# Side-chain replacements in a nanobody against an LprI family protein

The site considered here, on a lysozyme inhibitor LprI family protein from Bacillaceae, is a helical surface where acidic and basic side chains lie among aromatic and aliphatic ones. A binder must cover the nonpolar groups without stranding the neighbouring charges away from water and without a partner. All structures and binding outcomes described below are computed predictions, not measurements.

Target sequence, possibly one domain of the protein: MKEKYVKKINETKSEVEKLEATDSSTYALKKVEDDRWEIWDKLLNEIYGALKEQLSAEEMDQLKEEQRNWIKNRDERALEASLKYKGGTQEHLEYSAVSANITEERCYELVEDYMK

Starting binder, a 123-residue nanobody (VHH): QVKLEESGGGSVQAGGSLRLSCAASGHTSSTYTMGWFRQVPGKEREGVARIGLLFGITWYADSVRDRFTISQDNAKNTVYLQMNSLKLEDTAIYYCTLGDALTLWELEDELVWGQGTQVTVSS

Predicted structure:
């Protein structure tokens, strides 16, 4: 299981590196970061689903609580980072960029901590 | 307490379109996420689309990407799901959902759920 998802993480990293803004506008840059976050969120959901199939009920209860707290922490950190640009054109962009980075990190963490 | 009222379901021929609406009432917040799940009888619910209300950021299941569009009208506390190019496999009960920032579709049991609206696609 772990080897399969390490491979999927590497493939996802290559996929997101191919994302390109259509121009230099704030709209185009926000779209790239929104898409990057969605791609990592999709993989995170897949990893969670795989763990749900493999872990004991007790292990899944622990993972569920960790994931609930992780989401809250991610959202707080992304919102805090975006506030540096409150009322500006970069507020949304920063929110999505930080959220994408944190979500990518979580994919690695779940594979390392829970997969064998 | 937040309440969700869905509308817009019905029957349509394959290739057709439908628009679902979900109005939220009660204590609402711009930090909520709203979205849609669907369920074919005898199968598990699956996420379809969701939107973060603060910045309008959207997510879609791969099976509906480029055919379905989720959008919001903040003035009406309403979220819409525009469903184009409908297929037989889109037949399901569609549920509007609402959660706070910690409820993504991997944690579906933390969501507020509407009563569901039937969408039927026929050949």
């Amino acid at each position: 299981m772990k080897e399969k998802y390490v491979k999927k993480i590497n493939e996802t990293k290559s996929e997101v590196e191919k994302l390109e803004a259509t121009d230099s506008s704030t709209y185009a840059l926000k779209k790239v970061e929104d898409d990057r976050w969605e791609i990592w969120d999709k993989l995170l959901n897949e990893i969670y689903g795989a763990l749900k199939e493999q872990l004991s009920a007790e292990e899944m209860d622990q993972l569920k609580e960790e994931q609930r707290n992780w989401i809250k922490n991610r959202d707080e950190r992304a919102l805090e980072a975006s506030l540096k640009y409150k009322g500006g054109t970069q507020e949304h962009l920063e929110y999505s960029a930080v959220s994408a980075n944190i979500t990518e990190e979580r994919c690695y963490e779940l594979v390392e901590d829970y997969m064998k | 307490q937040v309440k969700l009222e869905e509308s817009g379901g019905g029957s349509v021929q394959a290739g057709g379109s439908l628009r679902l609406s979900c109005a939220a009432s009660g204590h609402t917040s711009s930090t909520y996420t709203m979205g849609w799940f669907r369920q074919v009888p005898g199968k598990e619910r699956e996420g379809v689309a969701r939107i973060g209300l603060l910045f309008g950021i959207t997510w879609y299941a791969d099976s509906v990407r480029d055919r379905f569009t989720i959008s919001q009208d903040n003035a009406k506390n309403t979220v819409y799901l525009q469903m184009n190019s409908l297929k037989l496999e889109d037949t399901a009960i569609y549920y509007c959902t609402l959660g706070d920032a910690l409820t993504l579709w991997e944690l579906e049991d933390e969501l507020v759920w509407g009563q569901g609206t039937q969408v039927t696609v026929s050949s």

Numbering is sequential along each chain and follows no antibody scheme. At the start, the binder's CDR2 lies against target Trp37, His92 and Tyr95, its framework reaches target Glu38 and Lys42, and its CDR3 extends to target Asn45, Lys64, Arg68 and Ile71. Every replacement is in the binder, and each candidate is built from and compared with the incumbent, the best design up to that point.

## Tryptophan 59 to histidine, leucine 102 to phenylalanine

This pair, in CDR2 and CDR3 respectively, ranks higher and gives a new incumbent. His59 keeps the tryptophan's contacts with target Trp37 and Glu38 and adds a hydrogen bond to Asp41. Where Leu102 only grazes target Asp75, Phe102 rests against Trp37 and forms backbone hydrogen bonds with Arg74 and Asp75. Both changes plausibly help, but their shares cannot be separated.

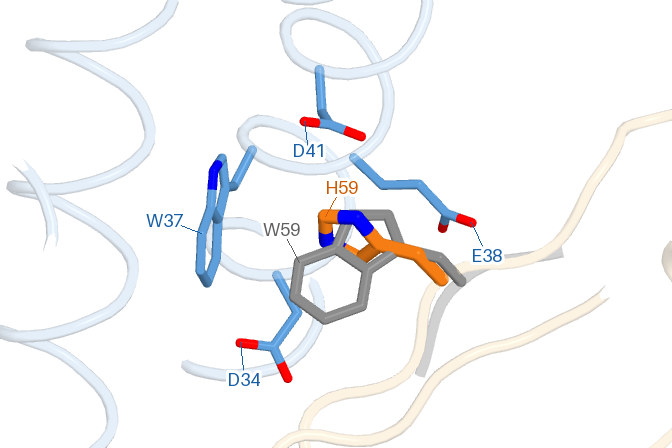
Tryptophan 59 to histidine near target Asp34, Trp37, Glu38 and Asp41, with the old side chain gray, the new one orange and target residues blue. Here and below, any dashes link polar atoms that lie close in one sampled model; some don't hold up in repeat predictions, and the text doesn't count them.

## Phenylalanine 55 to glutamine, leucine 107 to tyrosine

With these CDR2 and CDR3 replacements, the candidate ranks far lower. In the incumbent, Phe55 covers target Glu91, His92 and Tyr95, while Leu107 lies among Tyr48, Lys64, Gln67 and Ile71. The candidate cannot be placed reliably on the target, so its contacts are unknown and either change could be responsible.

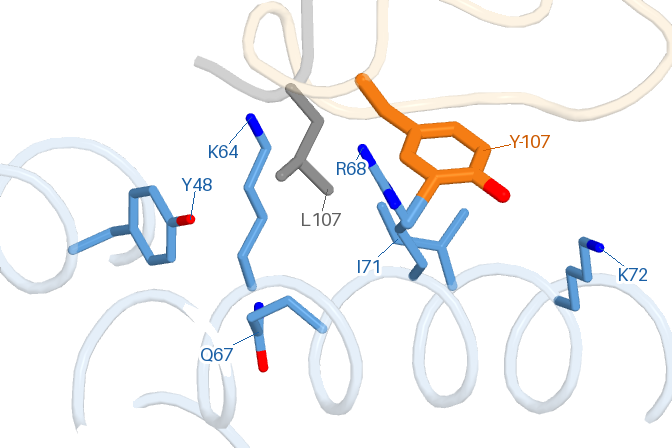
Leucine 107 to tyrosine near target Tyr48, Lys64, Gln67, Arg68 and Ile71.

## Leucine 107 to threonine

Threonine at this CDR3 position ranks lower. It gives up the leucine's contacts and merely brushes target Arg68. A short, partly polar side chain probably cannot reach the ring of target Tyr48 or the carbon chain of Lys64.

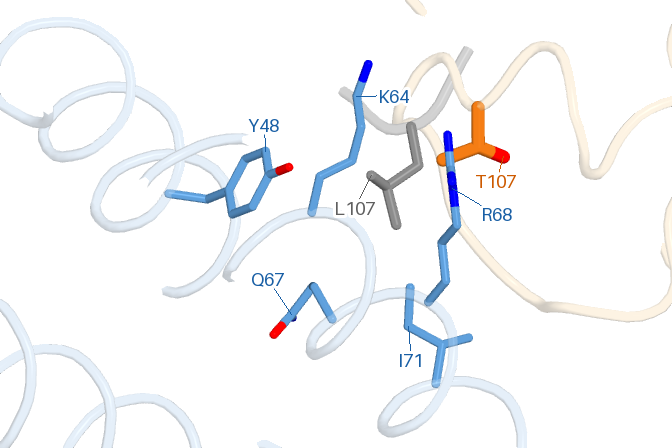
Leucine 107 to threonine near target Tyr48, Lys64, Gln67, Arg68 and Ile71.

## Alanine 101 to asparagine

This CDR3 replacement ranks higher and is carried forward. Alanine makes only marginal contact with target Ile71 and Asp75, whereas asparagine settles against both, reaches Lys72 and hydrogen-bonds to Asp75. Its amide seems to suit the spot by adding surface while offering the carboxylate a donor.

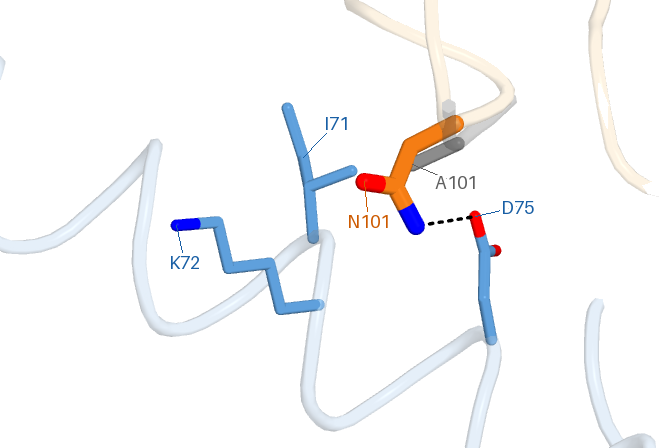
Alanine 101 to asparagine near target Ile71, Lys72 and Asp75.

## Leucine 107 to aspartate

An acid at this CDR3 position ranks lower. Asp107 forms a salt bridge with target Arg68 but abandons Tyr48, Lys64 and Gln67, and binder Phe102 loses its backbone bond to target Asp75. An exposed ion pair apparently does not repay the lost nonpolar contact.

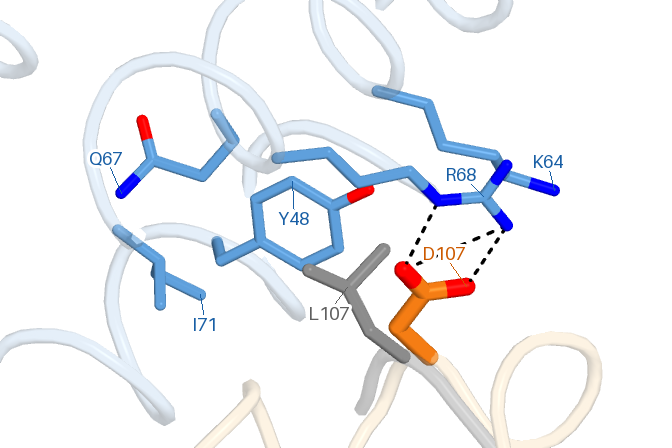
Leucine 107 to aspartate near target Tyr48, Lys64, Gln67, Arg68 and Ile71.

## Leucine 54 to isoleucine, histidine 59 to tyrosine, phenylalanine 102 to glutamate, leucine 104 to proline

Spread over CDR2 and CDR3, this set ranks far lower. Ile54 loses a faint contact with target Leu79, and Tyr59 no longer engages Asp41. Glu102 keeps the backbone bonds but brings negative charge against target Asp75. Pro104 trades target Leu44, Asn45 and Tyr48 for Ile71. Several of these changes could be costly, and none is isolated.

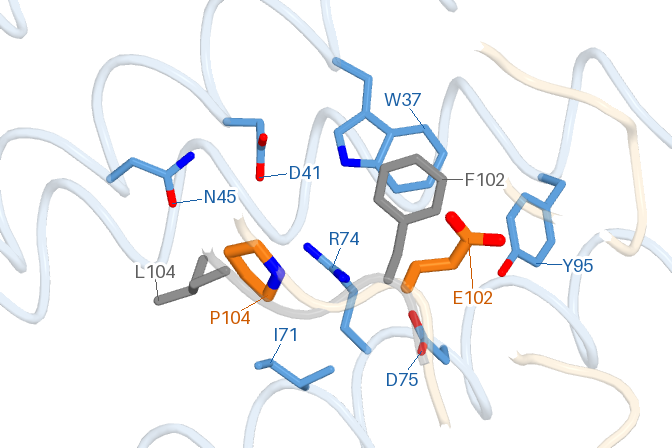
Phenylalanine 102 to glutamate and leucine 104 to proline, with target Trp37, Asp41, Asn45, Ile71, Arg74 and Asp75.

## Arginine 50 to serine, isoleucine 57 to glutamine, phenylalanine 102 to arginine, glutamate 106 to tryptophan

The candidate, again altered in both loops, ranks far lower. Ser50 forfeits a salt bridge to target Asp41. Arg102 makes one instead, at the expense of the Trp37 contact and the backbone bonds. Gln57 retains only target Trp37, where isoleucine also meets Asp34, His92 and Tyr95. Trp106 skims target Asn45 and Tyr48 and cannot replace the glutamate's salt bridge to Lys52. The damage is too widespread to assign to one replacement.

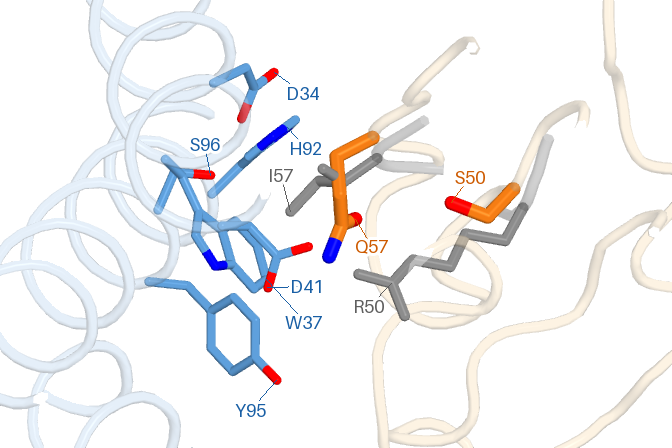
Isoleucine 57 to glutamine and arginine 50 to serine, with target Asp34, Trp37, Asp41, His92 and Tyr95.

## Phenylalanine 55 to histidine

On its own, this CDR2 replacement ranks far lower. No dependable binding arrangement emerges. Histidine is aromatic but smaller and more polar than phenylalanine, which suggests that the patch formed by target Glu91, His92 and Tyr95 needs a broad nonpolar face.

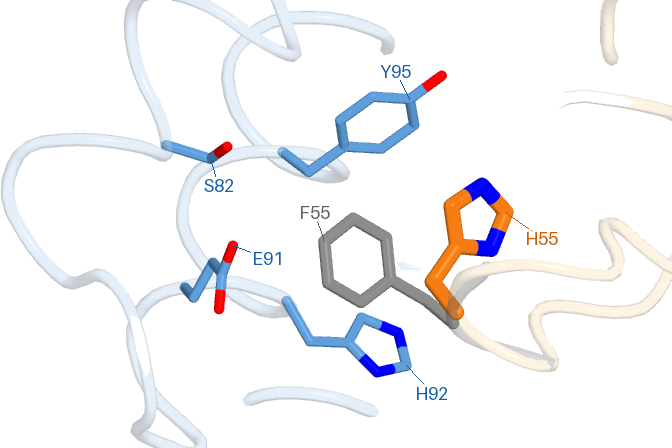
Phenylalanine 55 to histidine, overlaid on the incumbent's pose, near target Ser82, Glu91, His92 and Tyr95.

## Isoleucine 57 to alanine, leucine 104 to glutamine

Together, these CDR2 and CDR3 changes rank far lower. Ala57 reaches target Trp37 but no longer Asp34, His92 or Tyr95. Gln104 stays against target Leu44 and Asn45 and exchanges Tyr48 for Ile71. Each replacement removes hydrophobic surface, a likely shared cause.

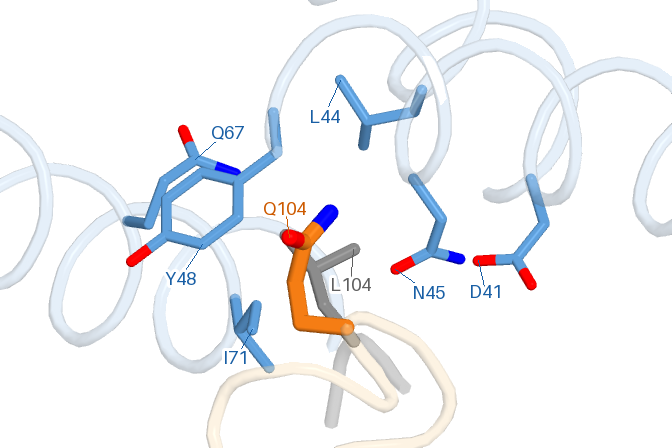
Leucine 104 to glutamine near target Leu44, Asn45, Tyr48, Gln67 and Ile71.

## Leucine 107 to arginine

Arginine here in CDR3 ranks far lower. It holds no lasting contact with the target, and the binder shifts, with its Phe102 leaving target Trp37 and Arg74. Repulsion from target Lys64 and Arg68 may compound the loss of the leucine's fit, which would explain a larger penalty than for threonine or aspartate.

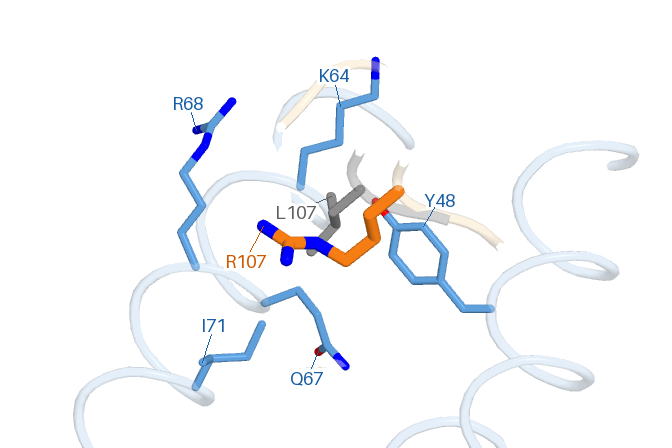
Leucine 107 to arginine near target Tyr48, Lys64, Gln67, Arg68 and Ile71.

## Histidine 59 to isoleucine

This CDR2 candidate ranks far lower. Isoleucine still touches target Glu38 and Asp41, but it leaves Trp37 and cannot hydrogen-bond to Asp41. Binder Phe102 also loses its backbone bond to target Asp75. A compact polar ring appears better matched to this acidic rim than a branched hydrocarbon.

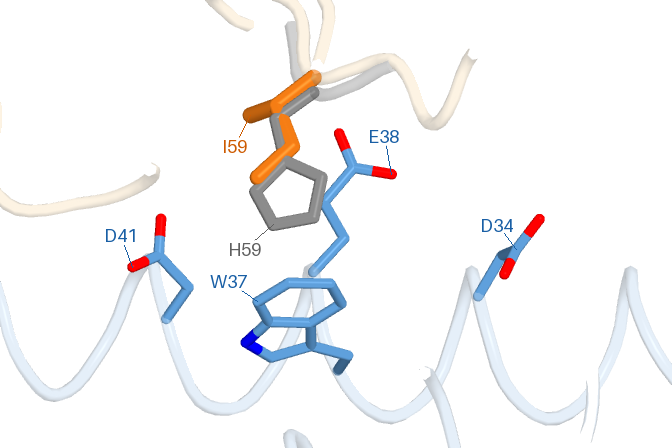
Histidine 59 to isoleucine near target Asp34, Trp37, Glu38 and Asp41.

## Phenylalanine 55 to serine, threonine 58 to arginine

These two CDR2 replacements rank far lower, and the position of the binder becomes uncertain. Thr58 has only a glancing contact with target Glu38 to lose, whereas serine removes the ring covering His92 and Tyr95. Given the histidine result, position 55 is the likelier cause.

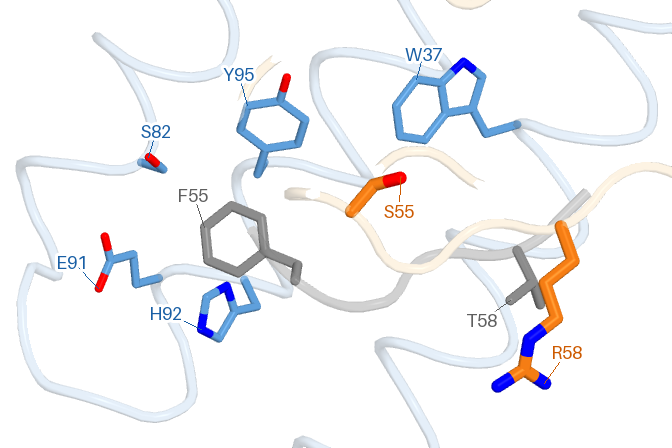
Phenylalanine 55 to serine and threonine 58 to arginine, with target Trp37, Glu91, His92 and Tyr95.

## Phenylalanine 55 to methionine, phenylalanine 102 to tyrosine

Replacing these CDR2 and CDR3 rings gives a candidate that ranks far lower. Met55 preserves the contacts with target Glu91, His92 and Tyr95. Tyr102 stays on target Trp37 but loses the backbone bonds to Arg74 and Asp75. The added hydroxyl may displace the loop, or flexible methionine may fit less well than its contacts imply.

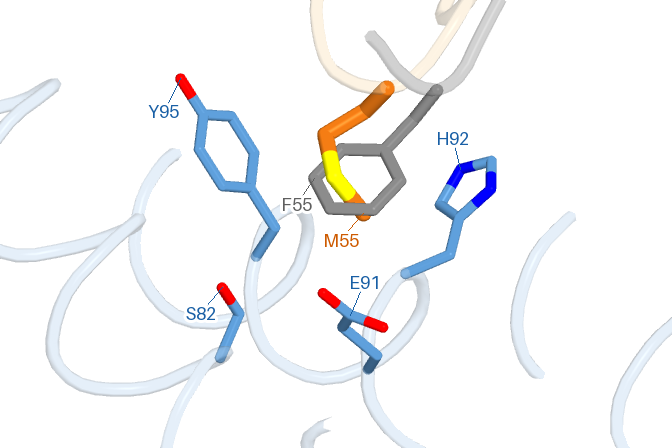
Phenylalanine 55 to methionine near target Ser82, Glu91, His92 and Tyr95.

## Phenylalanine 55 to arginine, tryptophan 105 to aspartate

Charges at these CDR2 and CDR3 positions rank far lower. The incumbent's Trp105 leans on target Asn45 and makes a backbone hydrogen bond to it. Arg55 could in principle pair with target Glu91, but with both aromatic side chains gone there is no trustworthy complex to inspect.

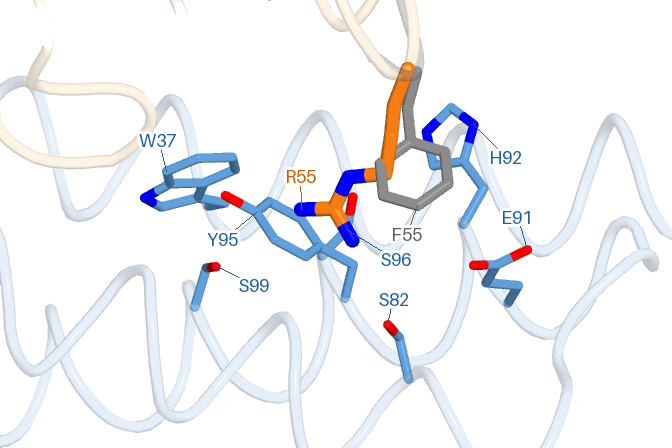
Phenylalanine 55 to arginine, overlaid on the incumbent's pose, near target Glu91, His92, Tyr95 and Ser96.

## Leucine 54 to threonine, phenylalanine 55 to leucine, isoleucine 57 to valine, leucine 104 to isoleucine

Although chemically mild, this combination ranks far lower. The binder finds no well-defined placement. The CDR2 changes all shrink side chains facing the target, and the CDR3 change moves a branch point near target Leu44 and Tyr48. Hydrophobicity without the matching shape seems insufficient.

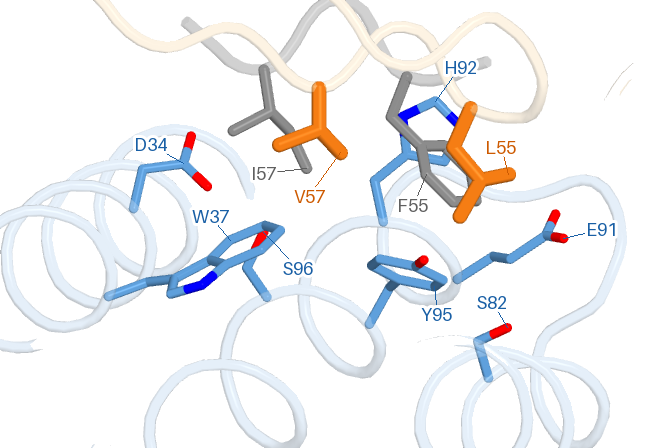
Isoleucine 57 to valine and phenylalanine 55 to leucine, with target Asp34, Trp37, Glu91, His92 and Tyr95.

## Isoleucine 57 to tryptophan

The larger CDR2 side chain ranks far lower. Trp57 touches only target Trp37, relinquishing Asp34, His92 and Tyr95, and binder Asn101 loses its hydrogen bond to target Asp75. The indole is probably too bulky for the space that isoleucine fills. Glutamine and alanine lose the same local contacts, pointing to a narrow preference in size and shape.

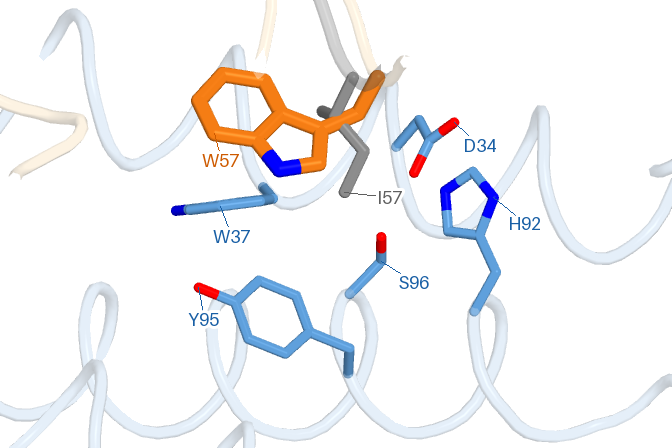
Isoleucine 57 to tryptophan near target Asp34, Trp37, His92, Tyr95 and Ser96.

## Glycine 52 to leucine, leucine 54 to arginine, phenylalanine 102 to tryptophan, glutamate 108 to glycine

This set of CDR2 and CDR3 replacements ranks higher and becomes the incumbent. Leu52 reaches target Tyr95, which glycine does not. Arg54 firms up the contact with target Leu79 and forms a salt bridge with Glu91. Trp102 keeps the Trp37 contact and the backbone bonds, lies against target Arg74, and hydrogen-bonds to Asp41, presumably through its indole NH. Position 108 makes no stable contact before or after. The gain belongs to the set as a whole.

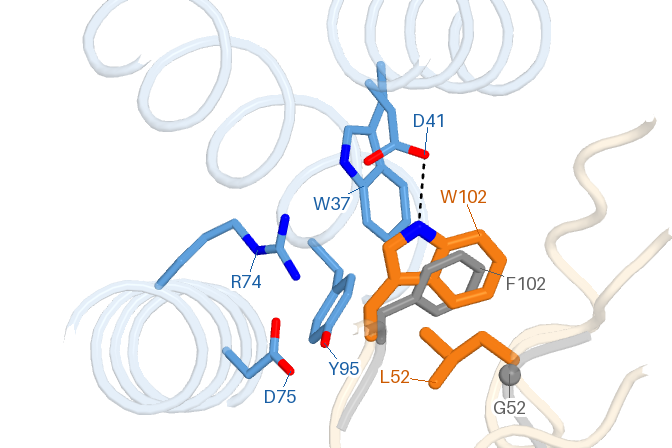
Phenylalanine 102 to tryptophan and glycine 52 to leucine, with target Trp37, Asp41, Arg74, Asp75 and Tyr95.

## The resulting design

That candidate is the best overall, ranking far higher than the start with a confidently predicted interface. It carries Leu52, Arg54, His59, Asn101, Trp102 and Gly108.

Final sequence: QVKLEESGGGSVQAGGSLRLSCAASGHTSSTYTMGWFRQVPGKEREGVARILLRFGITHYADSVRDRFTISQDNAKNTVYLQMNSLKLEDTAIYYCTLGDNWTLWELGDELVWGQGTQVTVSS

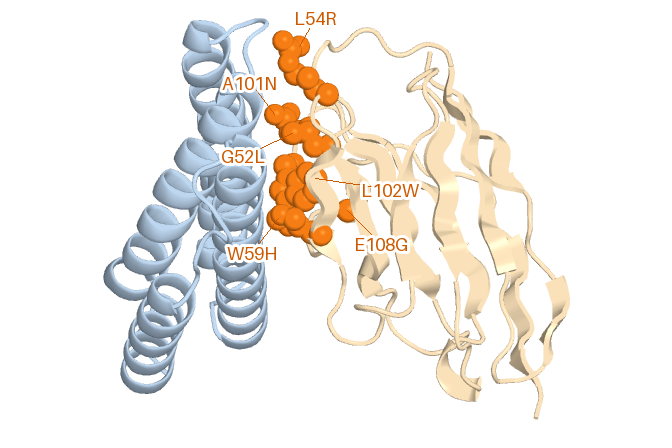
The whole final complex, with the target pale blue, the binder pale orange and side chains that differ from the start as orange spheres.

## What the predictions favor against this target

The predictions favor closely fitted nonpolar side chains at the core of the interface. Binder Phe55 covers target Glu91, His92 and Tyr95, Ile57 sits between target Trp37 and His92, and Leu107 lies on target Tyr48 and Lys64. Single replacements support all of these choices. Evidence from combined changes also favors keeping binder Leu104 against target Leu44 and Tyr48, and an aromatic residue at 102 that meets target Trp37 while preserving the backbone bonds to Arg74 and Asp75.

Around this core, the target's acids appear to want donors or positive charge. Binder Arg50, His59 and Trp102 serve Asp41, Asn101 serves Asp75, and Arg54 serves Glu91. Binder Asp62, Glu106 and Glu110 pair with target Lys42, Lys52 and Arg68 respectively, though their contributions are not tested alone.

The predictions disfavor replacing Phe55, resizing Ile57, removing the polar ring at 59, and placing short polar or charged residues at 107, especially a positive one. Added contacts fare best when they leave the existing nonpolar fit and backbone hydrogen bonds intact.